# Side-chain changes in a minibinder against an antibiotic biosynthesis monooxygenase

Target, an antibiotic biosynthesis monooxygenase from Actinomycetes: MILVVFRSRFSEQYDHEYETTEDYLAKKVRAVYGDDLVQVKNYETEDGERLALVWWRDPETLARWRADVEHHNAQQQGKEKWYAFYELTVAEVIRTSSTLEPEAYPAP

Starting minibinder, 66 residues: MVHEQEVIMNGDKVLIREYYDDDGDPVLEFVYLDDDDNPDYDNGMVLYYVRNKDGKKVMQMKRRRR

Predicted complex (target, then binder):
Amino acid sequence: MILVVFRSRFSEQYDHEYETTEDYLAKKVRAVYGDDLVQVKNYETEDGERLALVWWRDPETLARWRADVEHHNAQQQGKEKWYAFYELTVAEVIRTSSTLEPEAYPAP
Amino acid sequence: MVHEQEVIMNGDKVLIREYYDDDGDPVLEFVYLDDDDNPDYDNGMVLYYVRNKDGKKVMQMKRRRR
Repeated sequence: MILVVFRSRFSEQYDHEYETTEDYLAKKVRAVYGDDLVQVKNYETEDGERLALVWWRDPETLARWRADVEHHNAQQQGKEKWYAFYELTVAEVIRTSSTLEPEAYPAP
Repeated sequence: MVHEQEVIMNGDKVLIREYYDDDGDPVLEFVYLDDDDNPDYDNGMVLYYVRNKDGKKVMQMKRRRR
């Protein structure tokens, strides 16, 4: 299992096109690669730090997603326009443990 | 109610901890392991919610590094 850790901050050139592109790619990644997309968690701090945690079951599927032309083009827009900085780290999950009760998380 | 993962990040062992605080808000914590594979809670990062001066619930990040 691979964990992708993506840190970023928006630039002053950030606009609504980011949100439209992100929505499209979030739907695409789940529709095309979703069998190996284990989980996505997103965090944003008050001072504008953004953190995304993305768990992939299969590193080969992650490699296909990273090579995806539409995803690649969006990353190029991020470098040129949307991000003041970004940092991507790829981590290997070596162990998972939990102290959760057998009950599932509550529904609404 | 703690969910934990050990990961290799840039050659370091890191414990990723996810739980809820007393208000039911999510907490995300990254903790580096020391040379004996024990959690070093003074070395890492935590993301958690606080209320600002306007009473709004906002997320903060606290870094702890040697």

The site lay on the target's β-sheet. Binder strand 1 paired with the edge running from target E92 to T99, strands 3 and 4 covered target Y43, L51 and L53, and strand 5 ran past target E46 toward target R7. All structures and changes in binding described here were computed, and none was measured.

Each variant was compared with the parent sequence, the best design up to that point. Residues belong to the binder unless identified as the target's.

## The sheet face and its charged rim

The first variant was M9->I + Q60->F + M61->I. M9 had rested on target T89 and A91, Q60 had grazed target T45 and E46, and M61 had contacted target E49. The modelled interface deteriorated, and the parent sequence was kept. Both isoleucines retained the old contacts, I61 added target T45, and F60 lay against target E46. These local gains did not explain the result, although M1, H3 and E18 lost packing elsewhere.

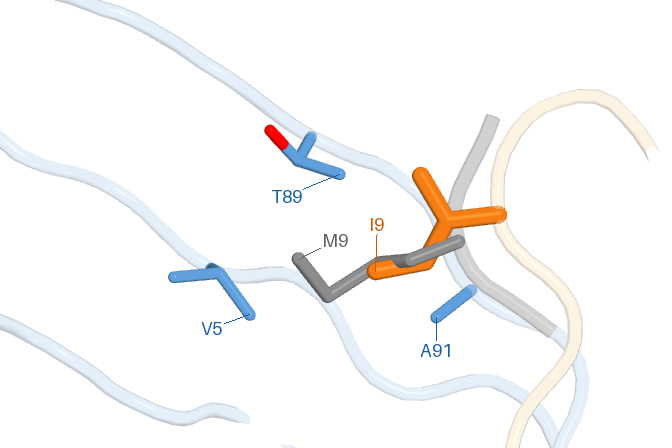
M9->I, with the old side chain in gray, the new one in orange, and target V5, T89 and A91 in blue. The close-ups each come from a single predicted structure, whose polar contacts are dashed; only those that persist from model to model count as bonds in the text.

In E18->W + V58->R, the strand 2 glutamate had formed a salt bridge with target K41, and the strand 5 valine had touched target E46. Predicted binding was much weaker. W18 still contacted target K41 but could not pair with its charge, while R58 gained a salt bridge to target E46. The new ion pair apparently did not make up for the lost one, though either mutation could have been costly.

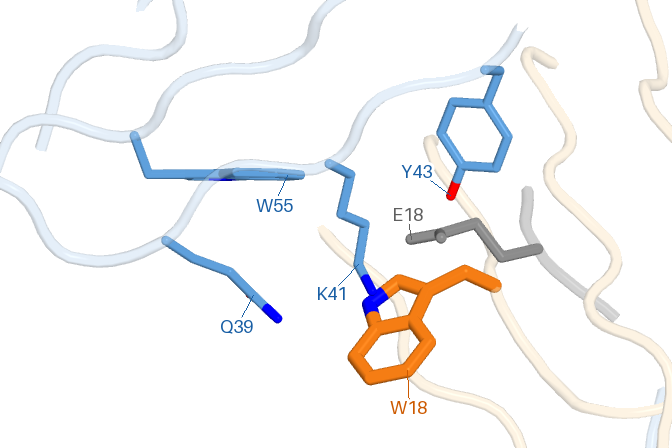
E18->W beside target Q39, K41, Y43 and W55.

V2->I + R63->E changed a valine whose backbone bonded to target T99 and a strand 5 arginine that sat close to target R7. The calculation favored this variant, which became the parent sequence. I2 kept the strand pairing, E63 formed a salt bridge with target R7, and M61 also came to lie against that arginine. Turning repulsion into attraction was the likeliest benefit, although it was not tested alone.

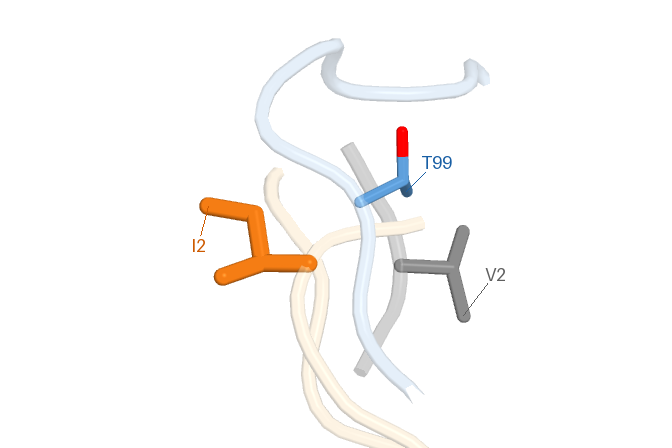
V2->I next to target T99.

## The paired strand edge

E6->H + E29->I replaced two glutamates. E6 had paired with the backbone of target I94 and R95 and formed a salt bridge with the latter, whereas E29, on strand 3, had no lasting contact. The variant was inferior by the score. H6 kept the pairing but offered target R95 a hydrogen bond in place of the salt bridge, and I29 reached target Y105. Losing the charge at position 6 may have outweighed that added packing.

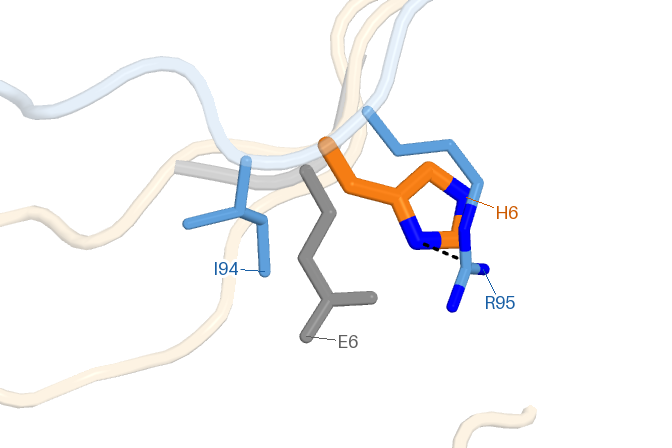
E6->H with target I94 and R95.

Next came I2->L + E4->R, both on strand 1. I2 had bonded to the backbone of target T99, and E4 to that of target S97 while also forming an ion pair with target R95. Predicted binding was essentially unchanged, so the parent sequence stayed. L2 made no persistent contact, and R4 kept only the backbone bond. The salt bridge from position 4 therefore seemed to matter little.

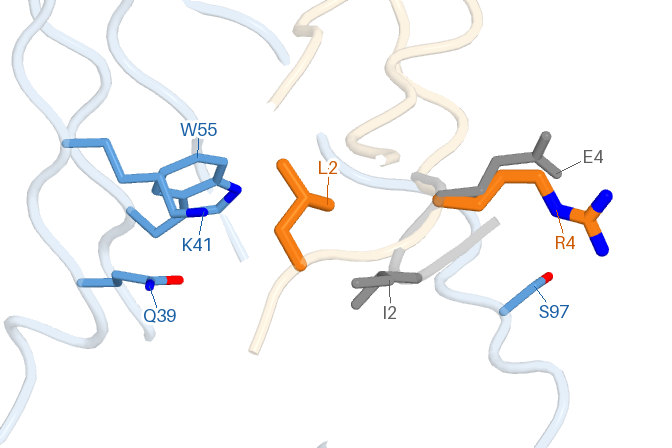
I2->L + E4->R, with the old binder superimposed on the new pose, and target Q39, K41, W55 and S97.

Q5->M + E6->F altered the middle of the same strand, where Q5 had hydrogen-bonded to target W55 and T96 and E6 had paired with the charge of target R95. The modelled interface deteriorated sharply. Both new residues preserved the packing, and F6 the backbone bonds, but the polar side-chain interactions vanished. Hydrophobic contact alone appeared to be a poor substitute along this stretch.

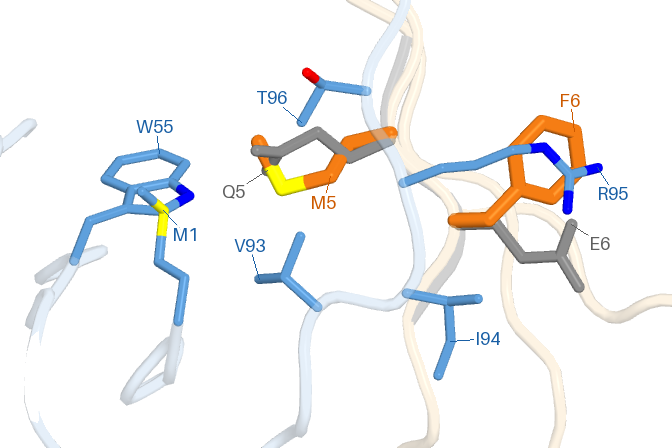
Q5->M + E6->F among target M1, W55, V93, I94, R95 and T96.

E4->D + E29->M shortened the acid that reached target R95 and removed a charge that had no stable partner on the target. Predicted binding was stronger, and both mutations were carried forward. D4 held the backbone bond to target S97 without the salt bridge, and M29 still made no regular contact. The contacts offered no explanation for the gain.

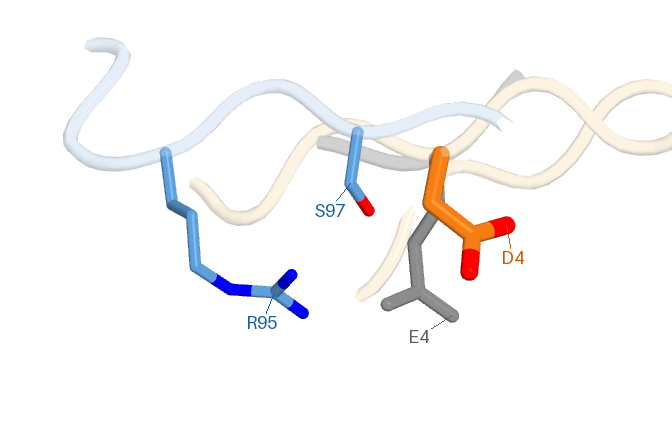
E4->D near target R95 and S97.

In D4->E + M29->Q + Q60->K, D4 had bonded to target S97, M29 had been free of the target, and Q60 had brushed target T45 and E46. The score did not separate the variant from the parent sequence, which was retained. Contacts at positions 4 and 60 were unaltered, and Q29 only just reached target Y105. Since glutamate returned to position 4 at no evident cost, the preceding gain may have owed more to removing E29.

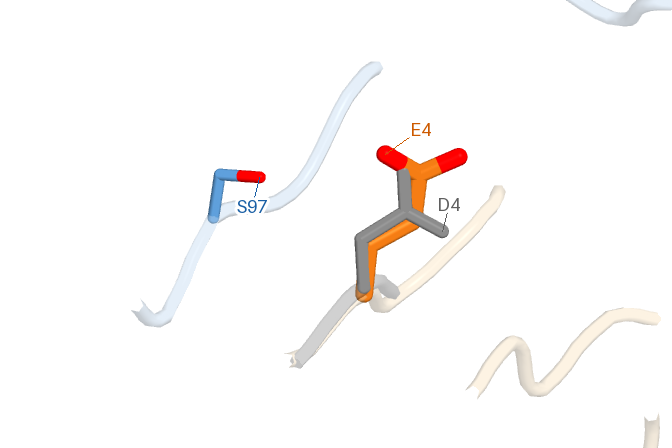
D4->E alongside target S97.

## The hydrophobic center and its flanks

E18->S + Y41->W + V58->R replaced the partner of target K41, a loop tyrosine without consistent contacts, and the valine beside target E46. The calculation disfavored it. S18 let go of the target, W41 met target P106, and R58 again formed a salt bridge with target E46. Both variants that removed E18 had also introduced R58, so the value of the acid could not be separated from a possible cost of the arginine.

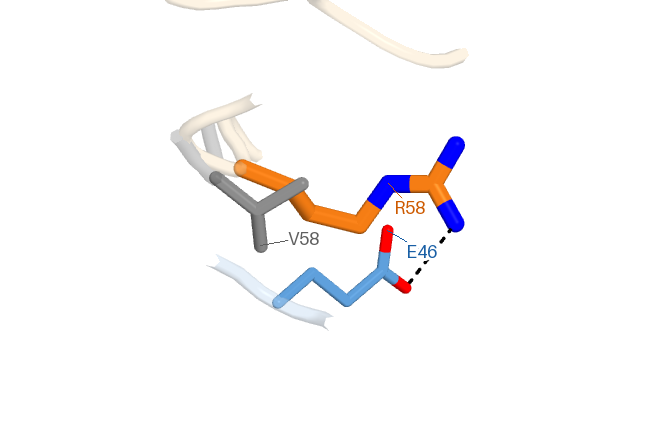
V58->R beside target E46.

V7->I + I8->D + L28->F changed three hydrophobic residues. V7 had lain over target A91, E92 and V93, I8 against target I94 while bonding to the backbone of target E92, and L28 on target Y43 and L53. Predicted binding was far weaker. D8 kept its contacts but brought a negative charge close to target E92, I7 traded target E92 for target L3, and F28 lost target L53. Repulsion was a plausible cause, perhaps compounded by the larger side chains fitting poorly.

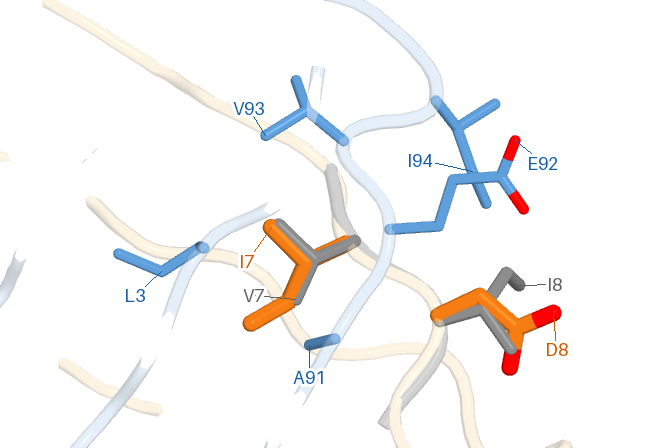
V7->I + I8->D with target L3, A91, E92, V93 and I94.

Before D4->S + M61->H, D4 had paired with target S97, and M61 had packed against target R7 and E49. This variant was markedly inferior by the score. S4 kept the backbone bond, but H61 scarcely reached either partner, and L47 lost target Y43 and L51 even as Y48 gained contacts. Because position 4 had tolerated other residues, loss of the flexible, nonpolar methionine was the more likely cause.

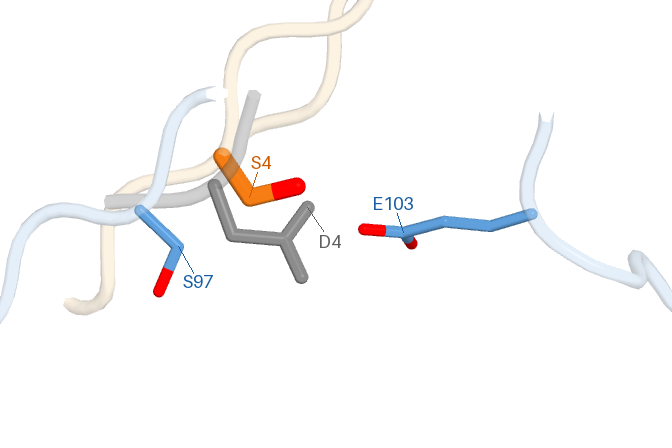
D4->S near target S97 and E103.

## The target's C-terminal tail and adjoining strands

R17->E + V46->L involved a strand 2 arginine lying on target Y105 and a strand 4 valine touching target P108. The modelled interface deteriorated. Both contacts survived, but I2 lost its bond to target T99, M45 left target R7, and R65 came near that like charge. Any cost seemed indirect and could not be assigned to either mutation.

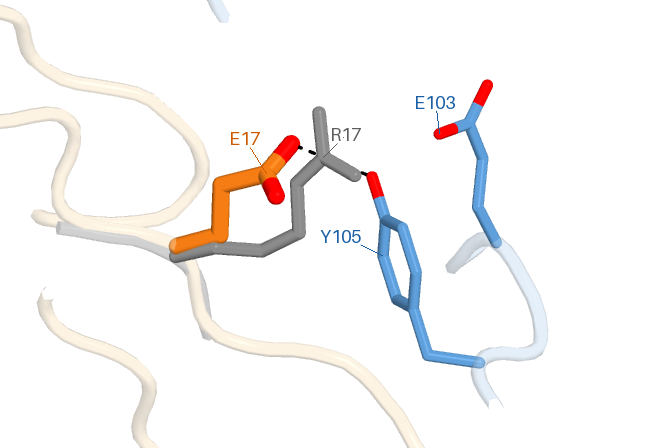
R17->E with target E103 and Y105.

In L28->V + V31->I + V46->A, L28 had covered target Y43 and L53, V31 had no persistent contact, and V46 had met target P108. The modelled interface improved, making this the parent sequence. V28 kept only target Y43, A46 still touched target P108, and I31 stayed out of the interface. Elsewhere, M1 gained a backbone hydrogen bond to target Y105, I2 reached target P102, and Q5 packed against target V93. Smaller side chains at positions 28 and 46 may have let the target and its tail settle more closely.

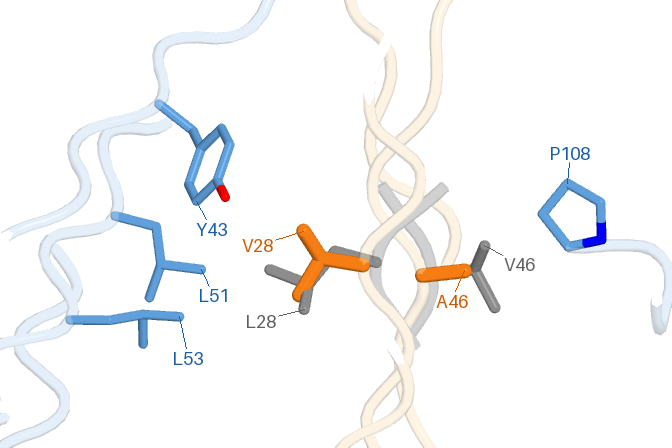
L28->V + V46->A with target Y43, L51, L53 and P108.

Y19->L + M29->Y + V58->N followed. Y19, on strand 2, had lain against target Y105 and P106 and hydrogen-bonded to the proline's backbone. M29 by now touched target P108, and V58 target E46. Predicted binding was weaker. L19 retained only target Y105, Y29 took over the bond to target P106, and N58 stayed against target E46. Relocating the hydrogen bond apparently did not replace the aromatic packing of Y19.

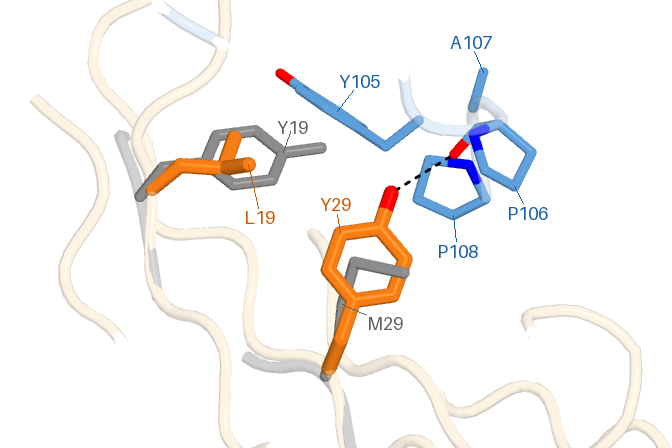
Y19->L + M29->Y along target Y105, P106, A107 and P108.

Y19->K + R64->M replaced the same tyrosine together with a strand 5 arginine that had hydrogen-bonded to the backbone of target P108. The calculation strongly disfavored the pair. Neither new residue held on to the target, and M1 and I2 both lost target Y105. Removing two anchors at once probably loosened the tail.

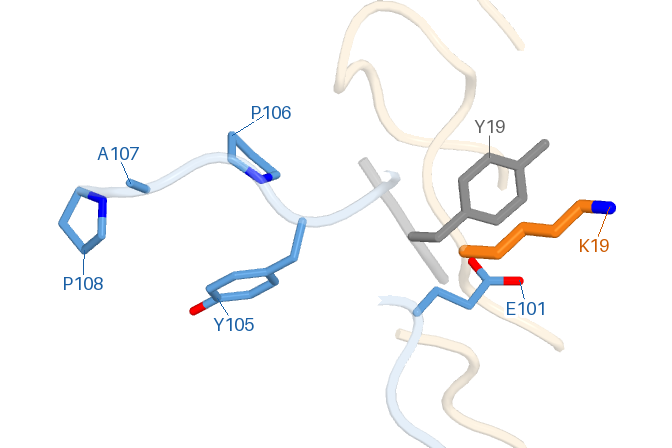
Y19->K with target E101, Y105, P106, A107 and P108.

On strand 1, H3->T + I8->K changed residues that had packed against target T96 and I94, respectively. The modelled interface deteriorated greatly. T3 only skimmed target T96, S97 and S98. K8 kept the backbone bond to target E92, but lost target I94 and formed no salt bridge. With both an acid and a base at position 8 appearing in poor variants, a hydrophobic residue seemed preferable there, though neither was tested alone.

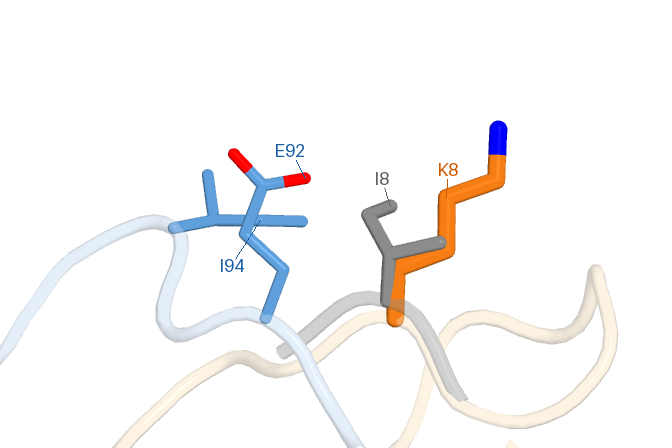
I8->K beside target E92 and I94.

In R17->E + A46->M + E63->D, R17 had contacted target P106, A46 had contacted target P108, and E63 had paired with target R7. The variant was far inferior by the score. D63 preserved the salt bridge, whereas E17 and M46 lost the tail, and M1 and I2 parted from target Y105. This pointed to positions 17 and 46 more than to the shorter acid.

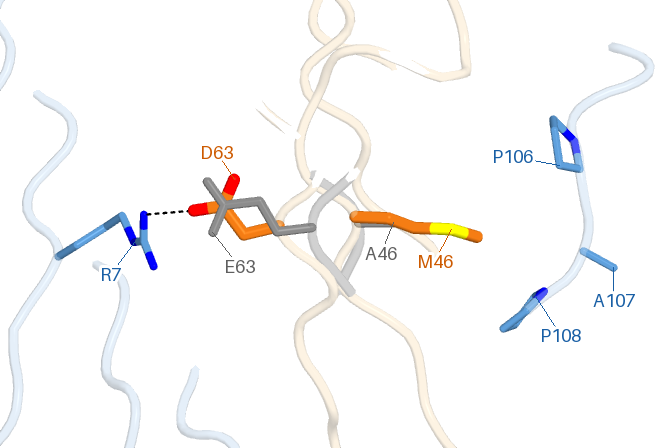
E63->D + A46->M with target R7, P106, A107 and P108.

M1->I + A46->M changed the alanine beside target P108 and the N-terminal residue, which had touched target S98 and L100 and bonded to target Y105. Predicted binding was much weaker. I1 kept only target L100, M46 again lost the tail, and Y19 lost its hydrogen bond to target P106. A long side chain at position 46 probably left the tail too little room, although M1->I may have contributed.

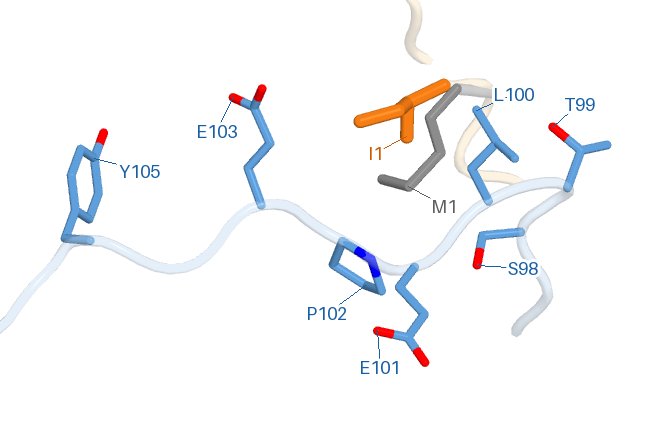
M1->I near target S98, T99, L100, E101, P102, E103 and Y105.

## The interface as a whole

The best design overall was: MIHDQEVIMNGDKVLIREYYDDDGDPVVMFIYLDDDDNPDYDNGMALYYVRNKDGKKVMQMKERRR

It carried V2->I + E4->D + L28->V + E29->M + V31->I + V46->A + R63->E. Its predicted binding was far stronger than that of the starting design, and its interface was modelled with confidence.

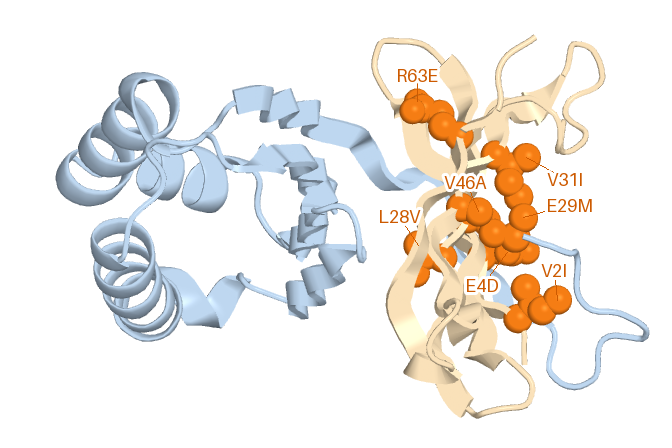
The final complex, with the target in pale blue, the binder in pale orange, and side chains that differ from the start as orange spheres.

Because mutations always came in groups, the preferences at single positions remain inferences. The predictions favored a first strand paired with target E92 to T99, with polar Q5 bonding to target W55 and hydrophobic I8 against target I94. They also favored glutamate at position 6, although its salt bridge to target R95 was absent from the final model. Position 4 was comparatively tolerant.

On the sheet face, nonpolar V28, F30, L47 and M59 covered the patch around target Y43, L51 and L53, and methionine suited position 61. At the rim, the favored designs placed acids at positions 18 and 63, opposite target K41 and R7. The target's tail was best accommodated by aromatic Y19, R17, a hydrogen-bond donor at position 64 and a small residue at position 46.

The predictions argued against like charges beside target R7 or E92, nonpolar replacements for Q5 and E6 together, a charge at position 8, an acid at position 17, loss of the Y19 ring, and bulk at position 46. New contacts at the periphery generally did not compensate for losing established ones.